# A minibinder against a DUF192 domain-containing protein

The target is a DUF192 domain-containing protein from Spirochaetota, and the sequence used here may be just one domain of it. Its binding site brings together strands, loops and a helical stretch. Every structure and outcome below is computed, so effects on binding are plausible estimates rather than measurements.

Target sequence: MDKPNPTLPTLTLTSGSVKVEVEVADEELERNRGLMFRKTLEDGKGMLFVFDKDERVAFWMKNTSLPLSIAYLGADGTIYQILDLVPFSEEARPSERSVRYALEVPQGWFCRVGLGVGSKFEMPLKR

Starting binder, 65 residues: MEDKLDFPIEHGGAKNENVKNLTKKQLKSFIKVFEDFLKDPDLSEEDREKTKKNKKMAEERLKKL

Co-folded model of the target and the binder:
């Protein structure tokens, strides 16, 4: 079906003074759909992907018009890796190690707010 | 029976994607990812076997293209 996710439950992630409001995709169908078919995503908003365990994952931009950046996160919320994603690209972009979360935001957002590899989000989710 | 990848590509993901629906370029991209995963010494035995199966399936399809 060529429809976006419904609006998913949200929470706020924090790293120091930086905040981002995220829709939480924690079920297989939600993660698979992601931000596909979405038309807009404001700075300070994003989608948090929650995996069932620490695992190697990959993302692509199939059916995704939004210019995005992705951060791959460990279970403690540490950013291990940040990638800029090319709209509509069907090239798989793998995590370099096992991760528990991925965070998609407007492209360049991490740099604009001063976050990078080694930055840490407070993760309010149960493990 | 079905030639579907069991691979956690998220965000429009290829998980359960039928290999016959993938282009040559997509198959090559996925095989490169599977090779990368297999180099990871921390990959669980379950995920290692799943990745080997996915890689073999993608490679066999690629030969037919």
């Amino acid at each position: 079906m060529d429809k976006p996710n419904p609006t998913l439950p949200t929470l706020t992630l924090t790293s120091g003074s930086v905040k981002v409001e995220v829709e939480v995709a924690d079920e297989e169908l939600e993660r698979n759909r992601g931000l596909m078919f979405r038309k807009t995503l404001e700075d300070g908003k994003g989608m948090l992907f929650v995996f069932d365990k620490d695992e190697r994952v990959a993302f692509w931009m199939k059916n995704t018009s939004l210019p995005l950046s992705i951060a791959y996160l460990g279970a403690d919320g540490t950013i291990y890796q940040i990638l800029d994603l090319v709209p509509f690209s069907e090239e798989a972009r793998p995590s370099e190690r096992s991760v528990r979360y991925a965070l998609e935001v407007p492209q360049g957002w991490f740099c604009r707010v001063g976050l990078g590899v080694g930055s840490k989000f407070e993760m309010p989710l149960k493990r | 029976m079905e030639d579907k990848l069991d691979f956690p590509i998220e965000h429009g993901g290829a998980k359960n994607e039928n290999v016959k629906n993938l282009t040559k370029k997509q198959l090559k991209s996925f095989i490169k990812v599977f090779e990368d995963f297999l180099k990871d010494p921390d990959l669980s035995e379950e995920d290692r076997e799943k990745t080997k199966k996915n890689k073999k399936m993608a490679e066999e399809r690629l030969k037919k293209l």

The binder's N-terminal loop runs along the target strand carrying Ala58, Phe59 and Trp60, while its first helix lies against target Arg56, Ala92 and Pro94. Each mutant is built from and compared with the working design, the best so far. All replacements are in the binder.

## The N-terminal loop and the helices

The first mutant combines p.Ile9Ala, p.Lys15Gln and p.Leu43Phe, and underperforms in silico. Binder residue 9 moves from target Ala58 and Trp60 toward Phe51, Glu55 and Val57, and the loop loses its backbone hydrogen bonds to target Ala58. Binder Gln15 gives up contact with target Glu28, while Phe43 leans more fully on target Arg56. A displaced loop may explain the result, but no single replacement can be blamed.

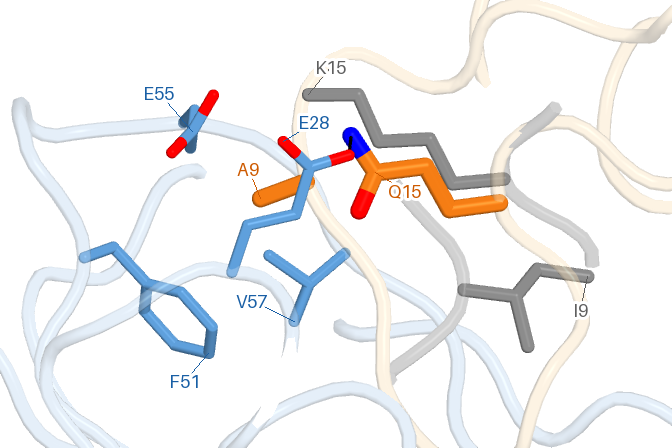
Replacements p.Ile9Ala and p.Lys15Gln near target Glu28, Phe51, Glu55 and Val57, with the old binder laid onto the new pose; old side chains are gray, new ones orange and target residues blue. Here and below, any dashes link polar atoms that lie close in one sampled model; the text follows the consensus of the predictions, so the two can differ.

With p.Phe37Trp, in the first helix, the mutant ranks better and becomes the working design. Tryptophan keeps the phenylalanine's contacts with target Arg56, Val57 and Pro94 and adds a hydrogen bond to the backbone of target Ser95. Its indole NH, a donor that phenylalanine lacks, probably accounts for the gain, even though binder Asp36 loses its salt bridge to target Arg56.

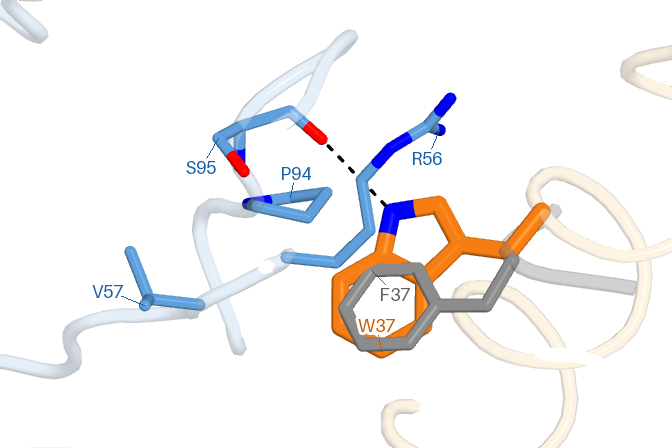
Replacement p.Phe37Trp with target Arg56, Val57, Pro94 and Ser95.

Together, p.Ile9Leu, p.Glu10Gln and p.Phe30Tyr rank far worse. The two loop positions keep their partners, but binder Tyr30 only grazes target Trp60 and loses Ala92, both of which the phenylalanine lay against. The added hydroxyl may fit this nonpolar patch poorly, although it is not tested alone.

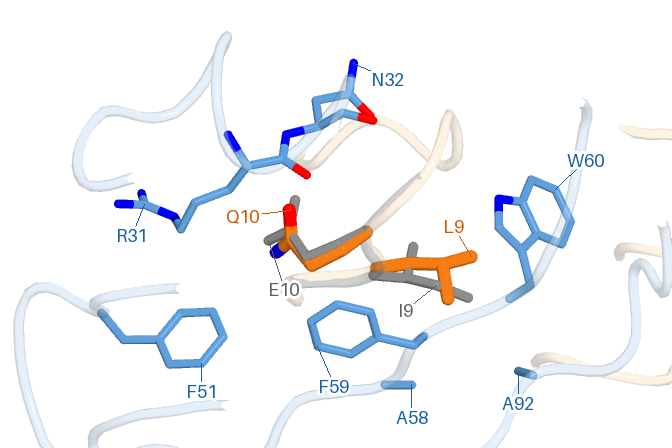
Replacements p.Glu10Gln and p.Ile9Leu with target Arg31, Asn32, Phe51, Ala58, Phe59, Trp60 and Ala92.

The helix replacement p.Val33Ala underperforms in silico. Both side chains touch target Pro94, so the contacts offer no clear explanation; alanine presumably covers less of the proline ring.

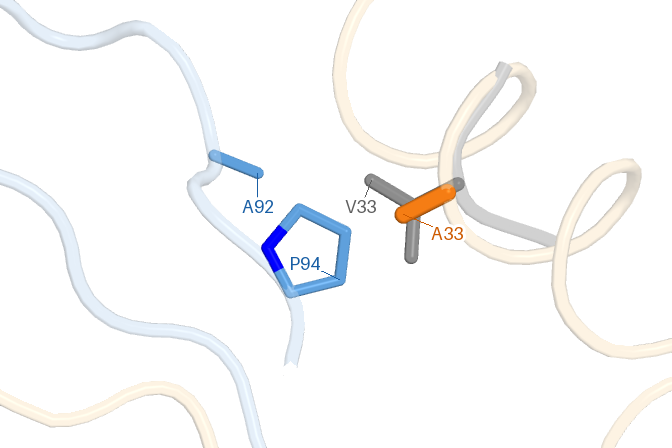
Replacement p.Val33Ala with target Ala92 and Pro94.

Pairing p.Ile9Thr with p.Glu46Ala yields a mutant that ranks worse. Where binder Ile9 nestled among target Ala58, Phe59, Trp60 and Ala92, the smaller, polar threonine merely brushes Ala58, and neighbouring hydrogen bonds to target Asn32 and Trp60 disappear. In the second helix, Ala46 cannot keep the salt bridge to target Lys53. Either loss could matter.

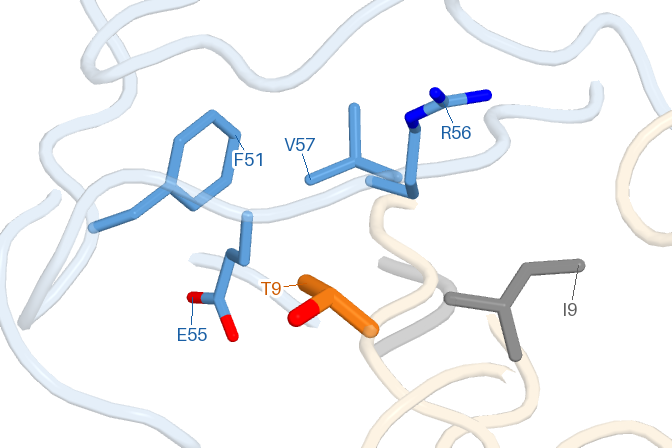
Replacement p.Ile9Thr near target Phe51, Glu55, Arg56 and Val57, with the old binder laid onto the new pose.

The mutant carrying p.Asp40Leu and p.Glu46Lys ranks far worse. The original acids, in the loop between the helices and in the second helix, pair with target Arg56 and Lys53 respectively. Removing one charge and reversing the other plausibly spoils this complementarity, but the complex is too uncertain for new contacts to be read.

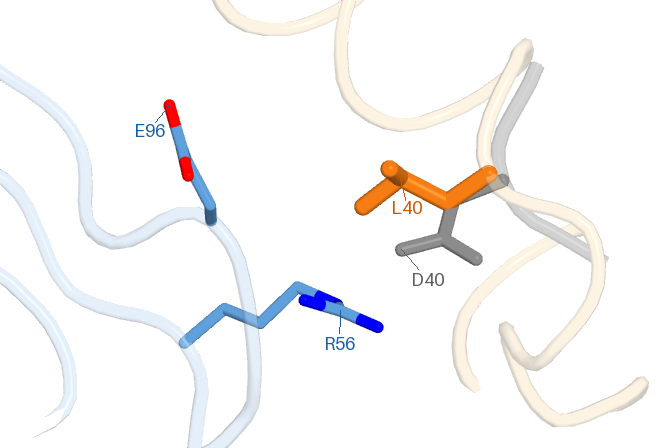
Replacement p.Asp40Leu with target Arg56 and Glu96.

## The loop between target Asn32 and Trp60

On its own, p.Glu10Leu ranks about level with the working design and is not kept. Leucine loses a hydrogen bond to the backbone of target Asn32 but adds Phe49 to the existing contacts with target Arg31, Phe51 and Phe59. Backbone bonds to target Ala58 and Trp60 persist, suggesting that the main chain matters more here than the charge.

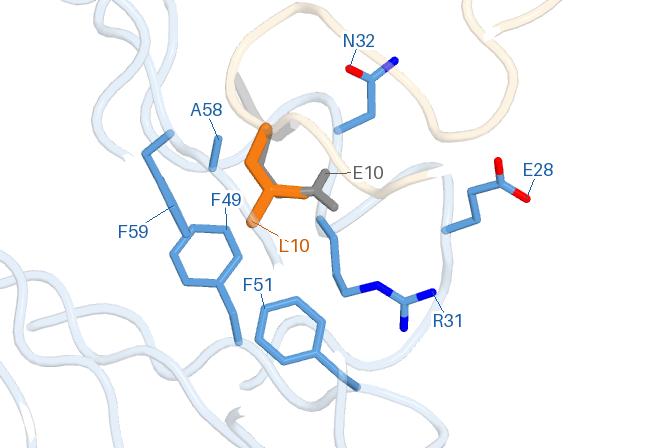
Replacement p.Glu10Leu with target Glu28, Arg31, Asn32, Phe49, Phe51, Ala58 and Phe59.

A mutant with p.Ile9Asn and p.Leu22Trp underperforms in silico. Binder Asn9 leaves the hydrophobic patch for target Arg31 and Phe51, and the backbone bond from binder Pro8 to target Ala58 breaks. Binder Trp22, in a loop, newly reaches target Trp60, but this apparently cannot offset the rearrangement.

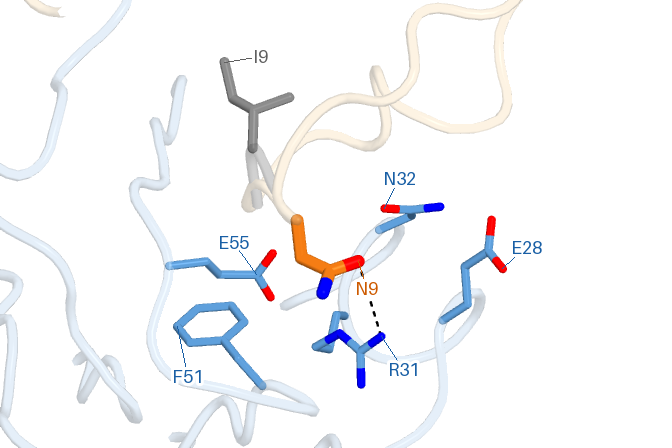
Replacement p.Ile9Asn near target Glu28, Arg31, Asn32, Phe51 and Glu55, with the old binder laid onto the new pose.

Combining p.Pro8Thr and p.Ile9Leu gives a mutant that outperforms the working design in silico by a wide margin and takes its place. Binder Thr8 retains the contact with target Val57 and the backbone bond to Ala58, while gaining a hydrogen bond to target Glu55 that proline cannot donate. Binder Leu9 lies against target Ala58, Phe59 and Trp60, and the loop bonds more extensively to target Asn32. The gain belongs to the pair, but it suggests that leucine was not the main problem in its earlier mutant.

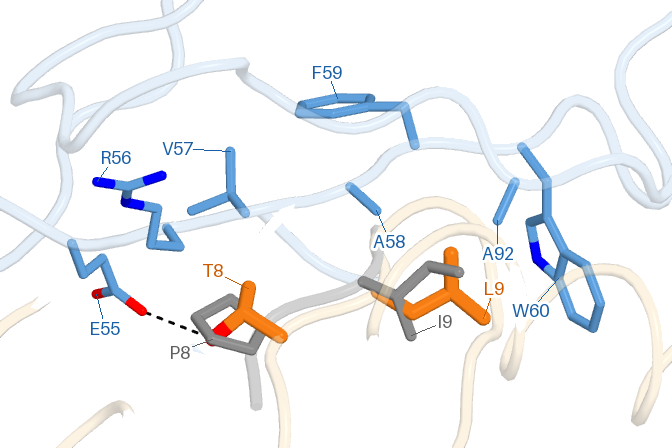
Replacements p.Ile9Leu and p.Pro8Thr with target Glu55, Arg56, Val57, Ala58, Phe59, Trp60 and Ala92.

Alone, p.Gly12Leu ranks far worse. Leucine gains contact with target Trp60, but hydrogen bonding from binder positions 10 and 12 to target Asn32 is reduced. The loop may need glycine's small size or backbone freedom here.

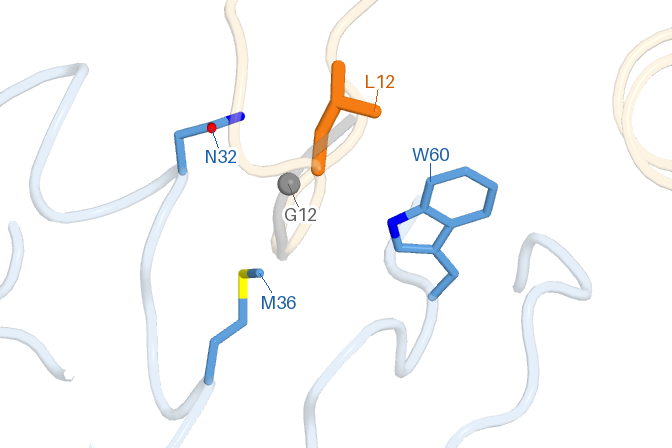
Replacement p.Gly12Leu with target Asn32, Met36 and Trp60.

The triple mutant p.Thr8Tyr, p.Glu10Leu and p.Gly12Asn underperforms heavily in silico. Binder Tyr8 touches target Glu55 without hydrogen bonding to it, and Leu10 forfeits the salt bridge that glutamate now makes with target Arg31. Binder Asn12, like leucine there, meets target Trp60 as bonds to Asn32 thin out. This fits a preference for glycine without isolating it.

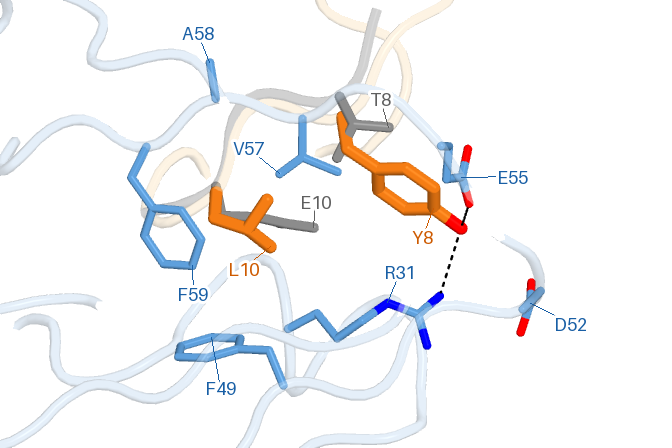
Replacements p.Glu10Leu and p.Thr8Tyr with target Arg31, Phe49, Asp52, Glu55, Val57, Ala58 and Phe59.

With p.Glu10Leu, p.His11Trp and p.Trp37Met, the design ranks far worse. No reliable binding mode emerges, so only the old contacts offer clues. Binder His11 sits among target Gly34, Met36, Phe59 and Trp60, hydrogen bonding to Thr64, Glu104 and the Leu35 backbone. Tryptophan is probably too large for this pocket, and methionine at binder position 37 lacks the indole donor for target Ser95.

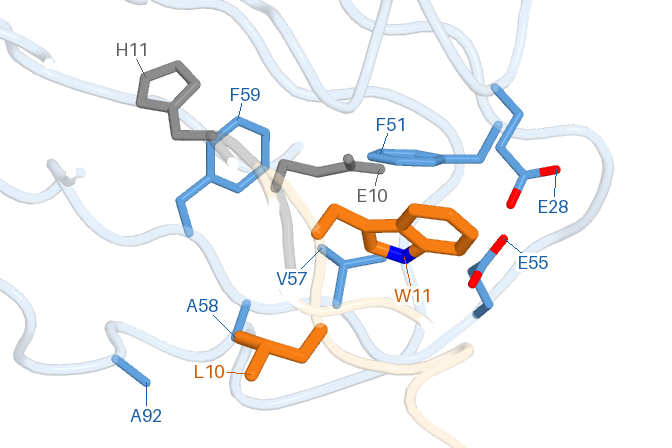
Replacements p.His11Trp and p.Glu10Leu near target Glu28, Phe51, Glu55, Val57, Ala58, Phe59 and Ala92, with the mutant laid onto the earlier design's pose.

The pair p.Glu10Tyr and p.Gln26Leu ranks far worse. Binder Tyr10 reaches target Val57 but loses the polar links to Arg31 and Asn32, and binder Thr8 lets go of target Glu55, Val57 and Ala58, perhaps crowded out by the ring. In the first helix, Leu26 still meets target Trp60 but cannot hydrogen bond to Glu90.

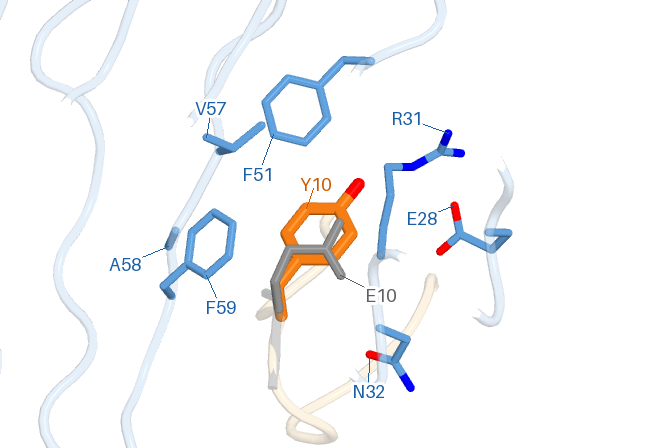
Replacement p.Glu10Tyr with target Glu28, Arg31, Asn32, Phe51, Val57, Ala58 and Phe59.

Introducing p.Glu10Gly, p.Gly13Asp and p.Asp36Ser produces a mutant that ranks better and is carried forward. Binder Gly10 keeps only the backbone bonds to target Ala58 and Trp60. The vacated space may let the loop settle, since binder Thr8 now reaches target Phe51 and His11 reaches Phe49. Binder Asp13 hydrogen bonds to target Asn32, despite the nearby negative charge of target Glu28, and Ser36 lightly touches target Pro94. The individual contributions remain unresolved.

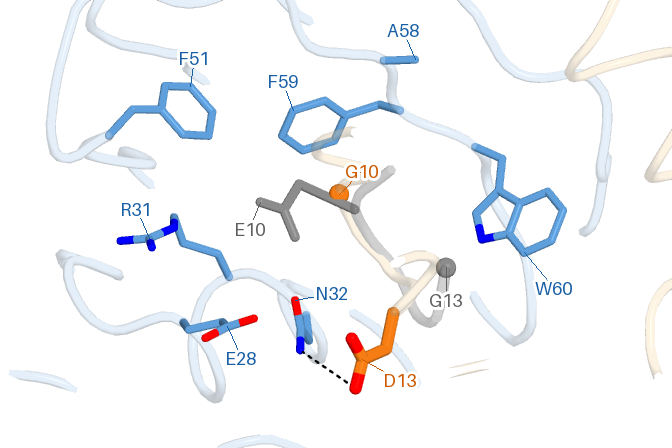
Replacements p.Glu10Gly and p.Gly13Asp with target Glu28, Arg31, Asn32, Phe51, Ala58, Phe59 and Trp60.

## The hydrophobic contacts and the second helix

Between the helices, p.Leu43Ile leaves the ranking essentially unchanged and is not adopted. Either isomer rests against target Arg56, so branching seems unimportant here.

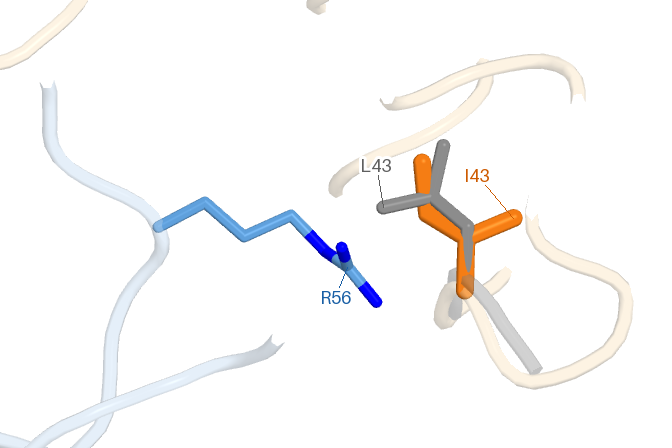
Replacement p.Leu43Ile with target Arg56.

The reversion p.Leu9Ile underperforms in silico. Isoleucine keeps target Trp60 but loses Ala58 and Phe59, and binder Asp13 no longer hydrogen bonds to target Asn32. This isolates a preference for leucine in the present loop, possibly because branching close to the backbone hinders its fit.

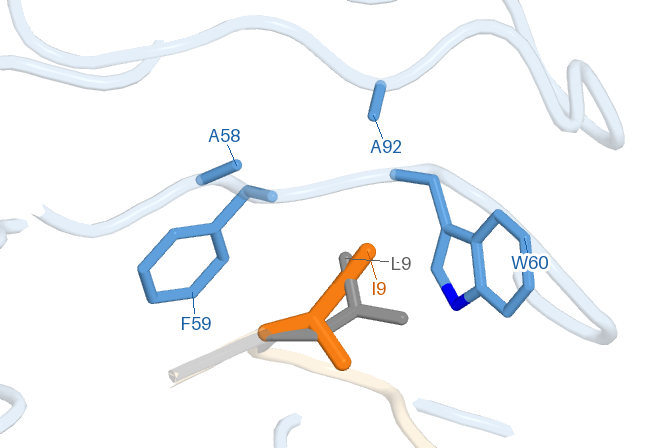
Replacement p.Leu9Ile with target Ala58, Phe59, Trp60 and Ala92.

In the second helix, p.Glu49Lys with p.Lys53Arg ranks much the same, and the working design stands. Neither binder position engages the target consistently before or after, which probably explains the indifference.

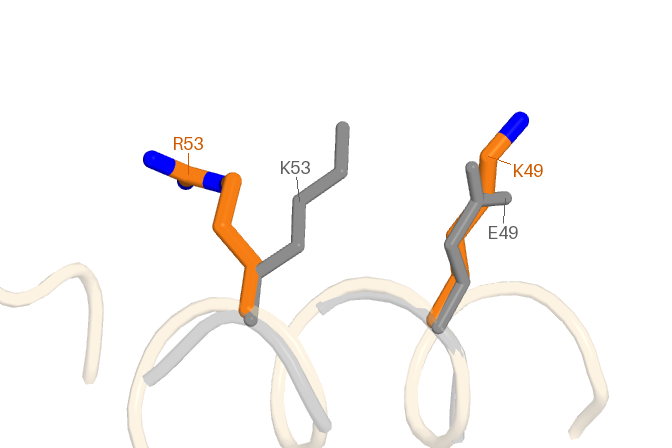
Replacements p.Glu49Lys and p.Lys53Arg, with no target residue close enough to be drawn.

## What the target asks of a binder

The best design carries p.Pro8Thr, p.Ile9Leu, p.Glu10Gly, p.Gly13Asp, p.Asp36Ser and p.Phe37Trp. It ranks far better than the start and has a confidently predicted interface.

Best design: MEDKLDFTLGHGDAKNENVKNLTKKQLKSFIKVFESWLKDPDLSEEDREKTKKNKKMAEERLKKL

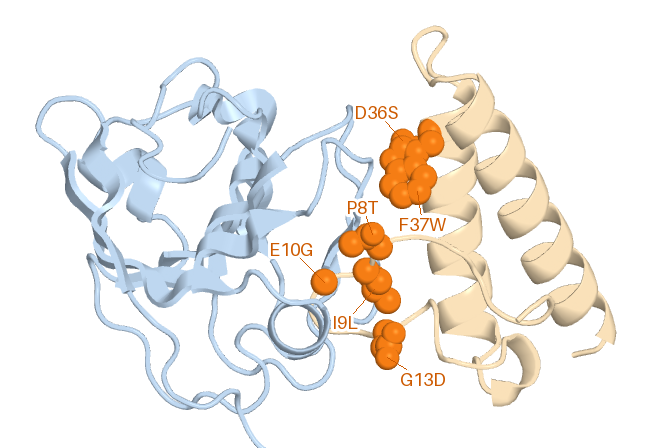
The whole final complex, with the target pale blue, the binder pale orange and side chains that differ from the start as orange spheres.

The predictions favor a binder loop whose backbone pairs with target Ala58 and Trp60. The preferred loop has a small hydrogen bond donor at position 8 for target Glu55, leucine at 9 against the strand, histidine at 11 in the pocket by target Glu104, and glycine at 12. Position 10 needs no side chain, and aspartate at 13 can engage target Asn32.

On the first helix, the predictions favor Trp37 and Val33 against target Pro94. Binder Gln26, Phe30 and Asp40 appear worth keeping for target Glu90, Trp60 and Arg56 respectively, although they are changed only in combinations. The clearest things to avoid are bulk at binder position 12 and a smaller side chain at 33. Small or polar residues at 9, large aromatics at 8, 10 or 11, and removal of the acids at 40 and 46 are also suspect, on the weaker evidence of combined replacements.